The target is a MarR-family DNA-binding transcriptional regulator from Allokutzneria, possibly just one domain of it: MIMIVANSRDELVDQVLAAGRRLAAAAVALHSAVADKQGLSPVEEKALELLENSGALTPGELSRRCGLAPASITGLINRLEEKGFARRNPHPQDRRRLLVEVRRDRRQGADILLKDYLDSVAELCADYDDTTLRAIVEFTDEVARRQREAADKLAR

The starting binder is a 64-residue minibinder: MPKDMTWEEYLEEFDKRLDRNEKILEEIAKKYGEGSPEYKEMLRFLQNLYVDYNFVYEEYEAEQ

Predicted complex (target, then binder):
Amino acid sequence: MIMIVANSRDELVDQVLAAGRRLAAAAVALHSAVADKQGLSPVEEKALELLENSGALTPGELSRRCGLAPASITGLINRLEEKGFARRNPHPQDRRRLLVEVRRDRRQGADILLKDYLDSVAELCADYDDTTLRAIVEFTDEVARRQREAADKLAR
Amino acid sequence: MPKDMTWEEYLEEFDKRLDRNEKILEEIAKKYGEGSPEYKEMLRFLQNLYVDYNFVYEEYEAEQ
């Protein structure tokens, strides 16, 4: 009995970690599907990620980080602006130089595409009592915090 | 870039090109208004020239 209980807990922890990996993979697939529905190419998605993480960038900085030739970056910026995901603003030091930045309302479009999914998760929550839901929130928040710290450490 | 120019000379010629197009935009604003399709089209063209200017400016800076 005691040996079975000890192995059962280790197996449950392994199952928690495996479930986390499956959720992460599903999240990547969902994010990619949302980007596709928004009409974003892979390079456009990469550019927006860079802008979200780095803040406003010059066309040259964006070109170098995306691995695009200068001839390609004007088209990229134009497409992102036409699609409503980015805008050009004057550089503080020189009005003829530009900064490209993400439009702050970008996230709202993704939420509209995700409405049915989010509603279904909310309906799933009805299967759990408040104590269980609070535990899920606390665990999920703490794991997310640890993931951000690990990512920051690896980026150093 | 023309083979017989420095990046500094090319940047100066680009500045002059921008000056001319900015004046055209001002004249379009006076004639058609800033809400007009003509103004919006010229503004987009000028904004694309500013992107090209950025790359010329960076080559000039790299030589300094």

The target site spans helical residues (Pro59, Gly60, Ser63, Pro70, Ile73, Thr74, Asn78, Glu82), strand residues (Arg88, Pro90, Leu98) and a loop from Asp94 to Arg97. None of these binders was made or tested, so all structures and binding effects are predictions.

What does E22H/Y50F do to the starting binder? It is predicted to diminish binding. One helix loses an acid and the other a hydroxyl, but neither design docks reliably, so contacts offer no explanation.

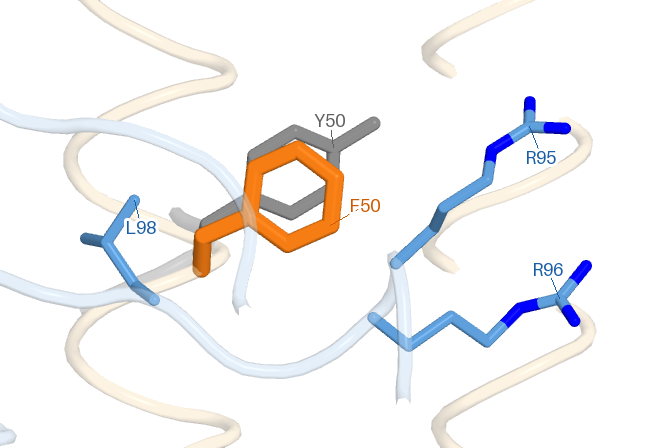
Y50F near target Arg95, Arg96 and Leu98, with the old side chain gray, the new one orange and target residues blue. The close-ups each come from a single predicted structure, whose polar contacts are dashed; only those that persist from model to model count as bonds in the text.

How does Y50W/Y53L/F55N/Y57Q fare? It is computed to be unfavorable. Four aromatics on the binder's second helix are replaced, with no dependable binding mode before or after.

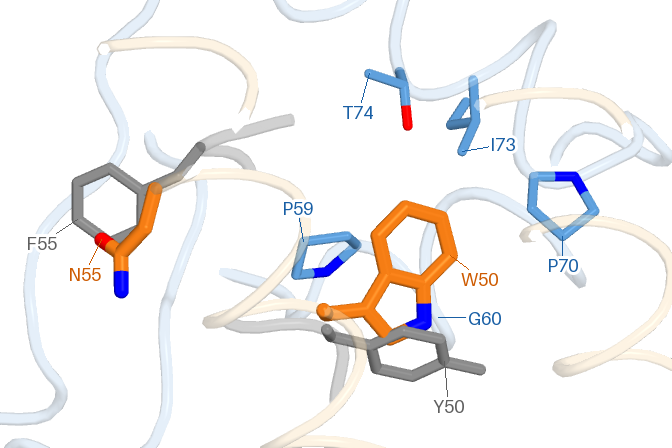
Y50W and F55N near target Pro59, Pro70 and Ile73, with the old binder overlaid on the new pose.

What about F55R/Y57W? The pair is expected to reduce affinity. The second helix gains a charge and a larger ring, but its placement remains uncertain, leaving the cause open.

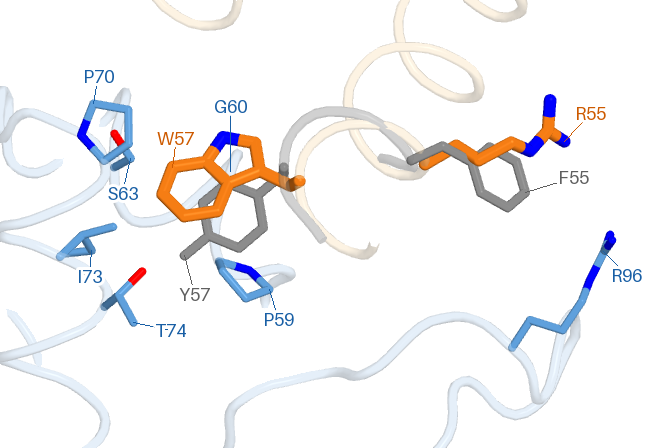
F55R and Y57W near target Pro59, Pro70 and Arg96, with the old binder overlaid on the new pose.

What follows from Q47M/V51T? It is predicted to boost binding greatly and becomes the best design so far. A well-defined complex appears, with both new residues on the binder's second helix touching the target. Met47 lies against target Arg88 and Pro90, while Thr51 rests on target Pro59 and hydrogen-bonds to Arg88. Methionine probably suits this surface better than polar glutamine, and threonine adds a hydroxyl to a valine-like shape, though the two share the credit.

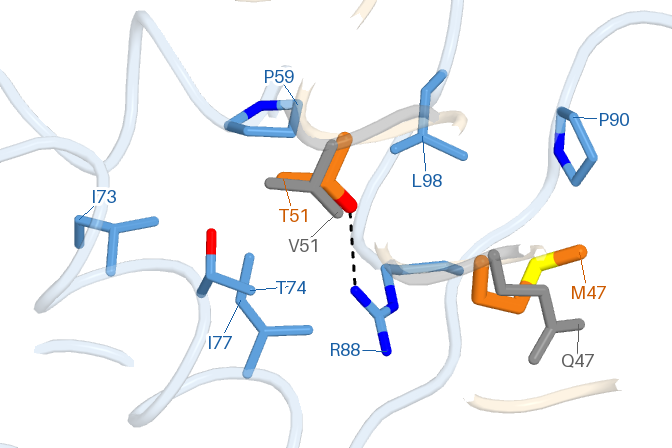
V51T and Q47M near target Pro59, Arg88, Pro90 and Leu98.

With that pair carried forward, how does M47E/N48R/T51N/F55K compare? It is computed to be strongly unfavorable, and docking becomes uncertain. Besides the residues at 47 and 51, the binder loses Asn48, which hydrogen-bonded to target Asn78 and Arg88, and Phe55, which covered target Pro59, Gly60, Ser63, Pro70 and Ile73. Charges probably fit these largely nonpolar contacts at 47 and 55 poorly.

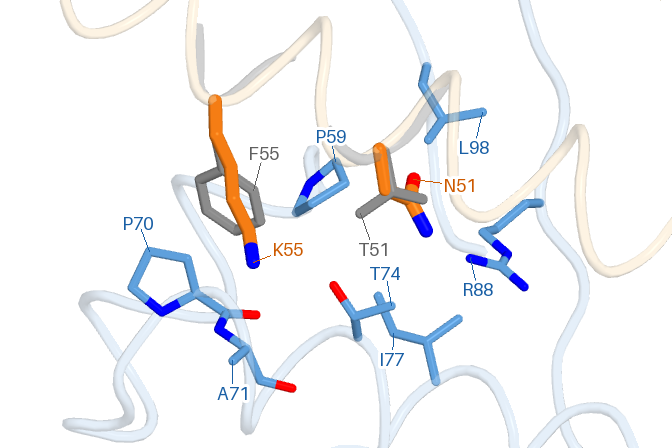
F55K and T51N near target Pro59, Pro70 and Arg88, with the variant overlaid on the earlier pose.

What is the effect of D15S/N54D? It is expected to reduce affinity. On the first helix, binder residue 15 trades a salt bridge and backbone hydrogen bond with target Arg95 for a hydrogen bond to Arg96. Binder Asp54 gains a salt bridge with target Arg97 but loses asparagine's bond to the Arg96 backbone. Binder Leu18 also leaves Arg95, so the new contacts may not repay the old.

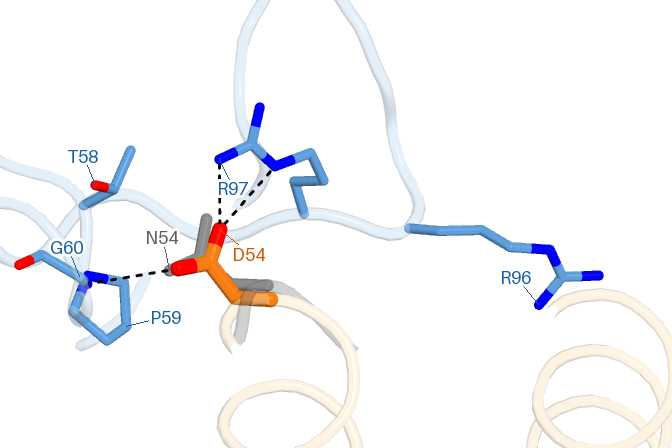
N54D near target Pro59, Gly60, Arg96 and Arg97.

Where does D19Q/E58I lead? It is predicted to diminish binding. The binder's salt bridges from Asp19 to target Arg95 and from Glu58 to target Arg64 give way to glancing contacts, and its Asp15 loses a backbone hydrogen bond to Arg95. Weaker charge pairing is a plausible cause.

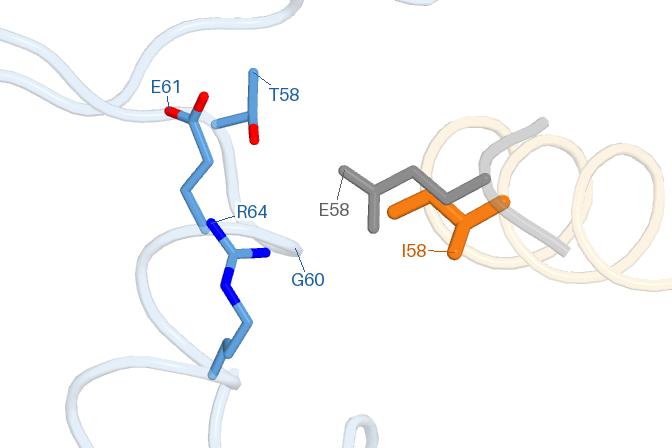
E58I near target Gly60, Glu61 and Arg64.

What happens with D15P/T51I? It is computed to be highly unfavorable, with no reliable docking. Proline removes the acid that held target Arg95 and may distort the binder's first helix, while isoleucine cannot make threonine's hydrogen bond to target Arg88.

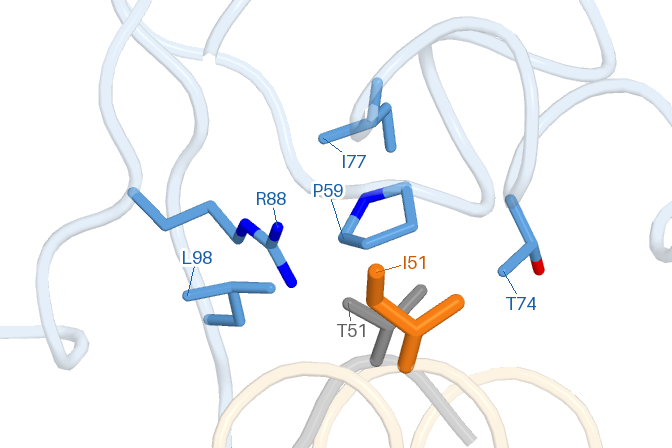
T51I near target Pro59, Thr74 and Arg88.

How does L18A/Y57W turn out? It is expected to reduce affinity. Binder residue 18 shifts from target Arg95 to Arg96, and residue 57 from Arg96 to Arg97. Binder Asp15 and Asp19 also switch their salt bridges from Arg95 to Arg96, suggesting that the loosened hold on Arg95 is costly.

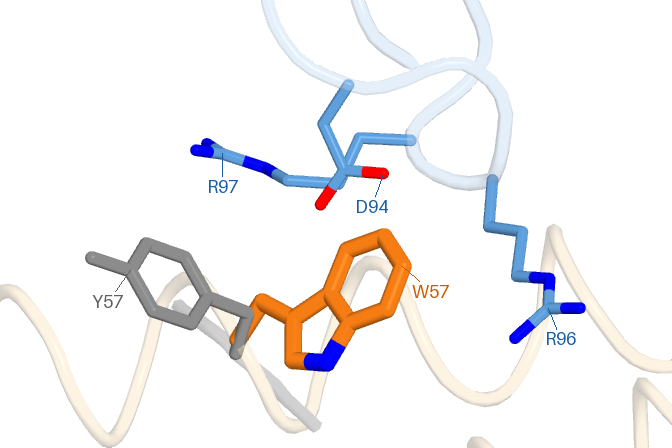
Y57W near target Asp94, Arg96 and Arg97.

And D19G/R44F/N48D/F55L? It is predicted to diminish binding sharply, although the binder still docks. Its residues 15, 18 and 19 let go of target Arg95, Phe44 cannot keep arginine's salt bridge to target Glu82, and Leu55 no longer reaches target Gly60 or Ser63. A new salt bridge from binder Asp48 to target Arg88 apparently fails to compensate.

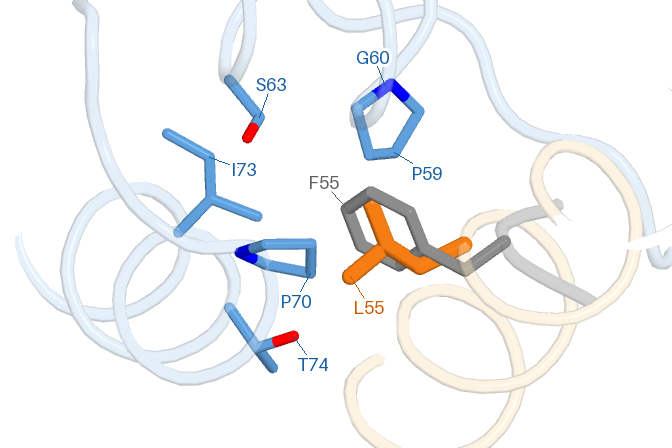
F55L near target Pro59, Gly60, Ser63, Pro70 and Ile73.

What comes of D15F/D19G/N48V/E58R? A steep fall in affinity is expected, and the binding mode is unresolved. The binder gives up two acids that paired with target Arg95 and the amide that bonded to target Asn78 and Arg88. Its new Arg58 might also repel target Arg64.

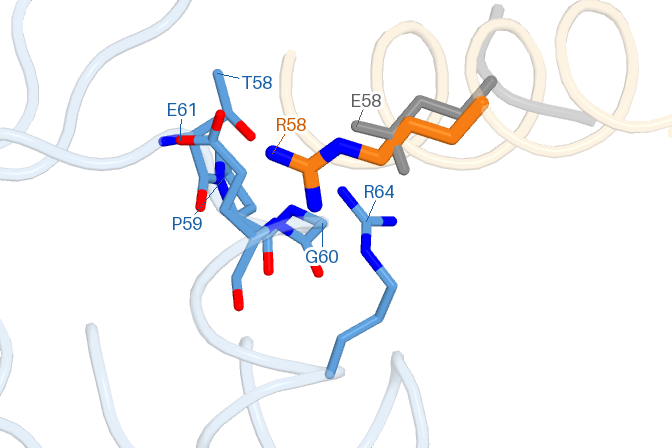
E58R near target Glu61 and Arg64, with the variant overlaid on the earlier pose.

How does D15Q/E22M/M47Q/F55N do? It is computed to be very unfavorable and has no trustworthy placement. Binder Asp15 and Glu22 both formed salt bridges with target Arg95, which neutral replacements cannot do. Polar amides at 47 and 55 probably weaken the nonpolar packing as well.

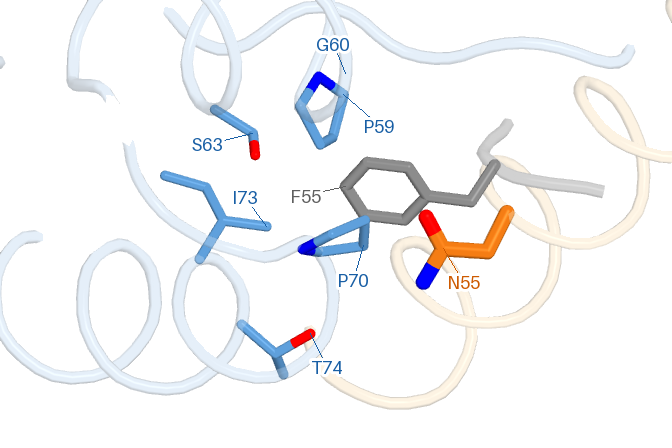
F55N near target Pro59, Gly60, Pro70 and Ile73.

What does Y10F/Y50H/N54S/E58A bring? It is predicted to boost binding greatly and becomes the best design so far. Binder Tyr50 lay against target Pro90, Arg95 and Leu98; His50 keeps Leu98 and hydrogen-bonds to the backbone of Arg95 and Arg96. The binder's Leu11 and Phe14 now meet Arg96, and its Asp15 adds a salt bridge there.

Binder Ser54 loses asparagine's backbone bonds to target Gly60 and Arg96, Ala58 drops the Arg64 salt bridge, and residue 10 has no lasting contact in either form. A closer fit around the target loop may explain the gain, but no mutation is isolated.

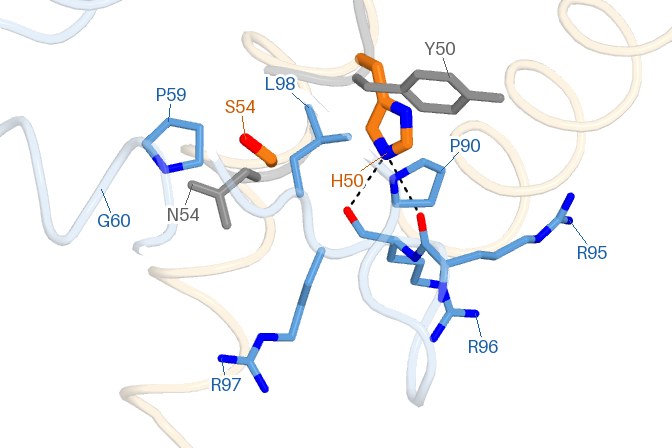
Y50H and N54S near target Pro59, Arg95, Arg96 and Leu98.

With those four mutations added, what does L18D/N48W do? It is expected to reduce affinity severely, leaving no clear binding mode. Binder Leu18 lay along target Arg95 and Arg96, packing that a short acid is unlikely to replace. Tryptophan is probably too bulky where binder Asn48 fitted against target Thr74, Asn78 and Arg88.

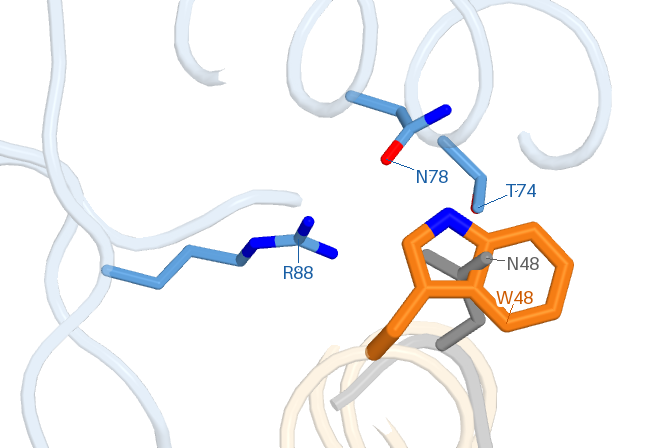
N48W near target Thr74, Asn78 and Arg88.

How does F14L/F55E compare? It is computed to be strongly unfavorable, and docking is again uncertain. Binder Phe14 rested on target Arg96, and Phe55 on target Pro59, Gly60 and Pro70. Leucine offers less surface, and glutamate probably suits the proline patch poorly.

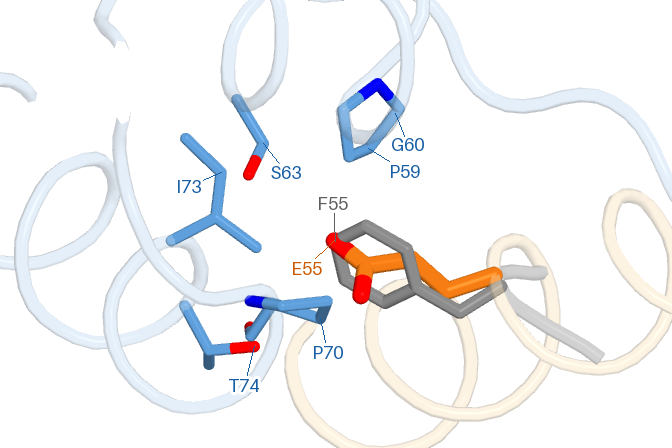
F55E near target Pro59, Gly60 and Pro70.

What about D19N/D52P? It is predicted to diminish binding. Binder residue 19 keeps only a hydrogen bond to target Arg95 in place of its salt bridge, and residue 52 loses a faint contact with target Thr74. The lost charge or a proline within the second helix could outweigh the extra packing by binder Met47 and Ser54.

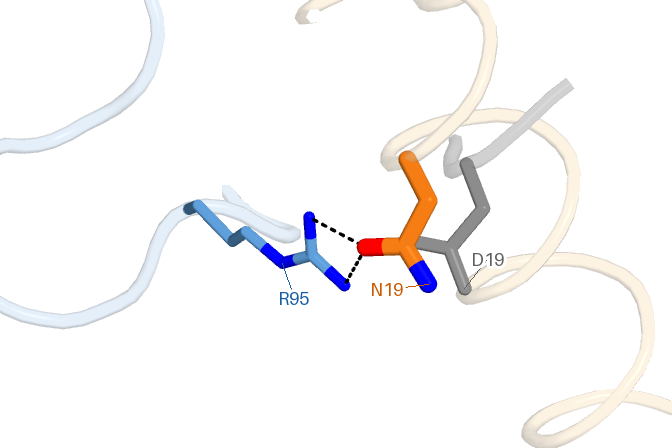
D19N near target Arg95.

What results from L18F/D19S/F55P/E61L? A large loss of affinity is expected, with no dependable docking. Removing binder Glu61 takes a like charge away from target Asp94. However, the Arg95 salt bridge from Asp19 also goes, Leu18 gives way to a bulkier ring, and proline replaces Phe55, possibly bending the helix.

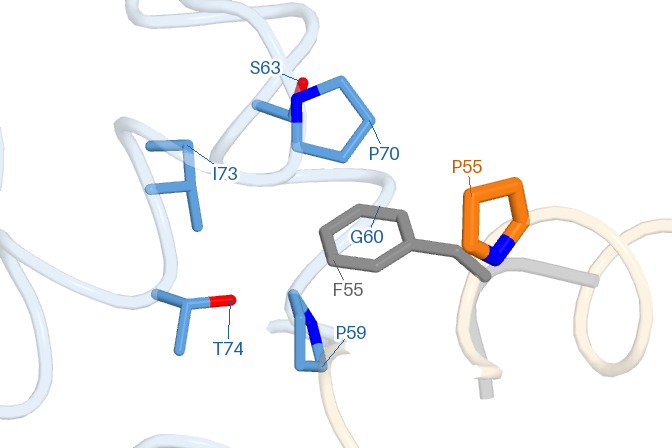
F55P near target Pro59, Gly60 and Pro70, with the variant overlaid on the earlier pose.

The overall best design carries Y10F/Q47M/Y50H/V51T/N54S/E58A and is predicted to bind far better than the start, through a well-defined interface: MPKDMTWEEFLEEFDKRLDRNEKILEEIAKKYGEGSPEYKEMLRFLMNLHTDYSFVYAEYEAEQ

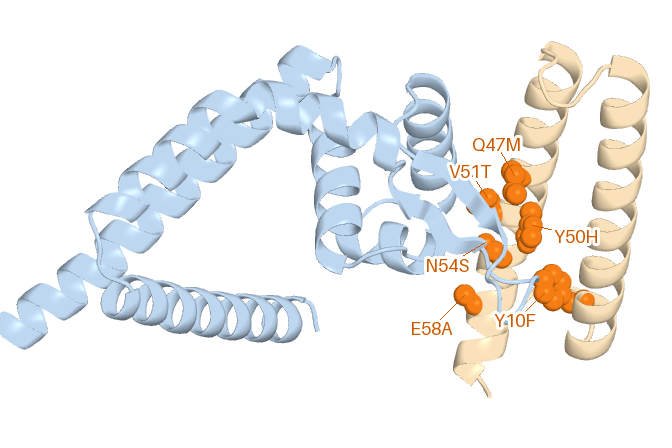
The final complex, with the target pale blue, the binder pale orange and side chains that differ from the start as orange spheres.

Because mutations always came in groups, preferences at single positions are inferences. On the binder's first helix, the predictions favor acids at 15 and 19 for target Arg95, with nonpolar Leu11, Phe14 and Leu18 lying along the loop's arginines. On the second, they favor His50 bonding to that loop's backbone and Tyr57 against target Asp94, Arg96 and Arg97. Around target Arg88, they favor flexible, nonpolar Met47 and the compact hydrogen bonders Asn48 and Thr51. Binder Arg44 pairs with target Glu82, and aromatic Phe55 covers target Pro59, Gly60 and Pro70, while the salt bridge from position 58 appears dispensable.

The predictions argue against neutralizing the acids at 15 and 19, putting bulk at 48, losing the hydroxyl at 51, replacing Phe55 with smaller or charged residues, and placing proline within either helix.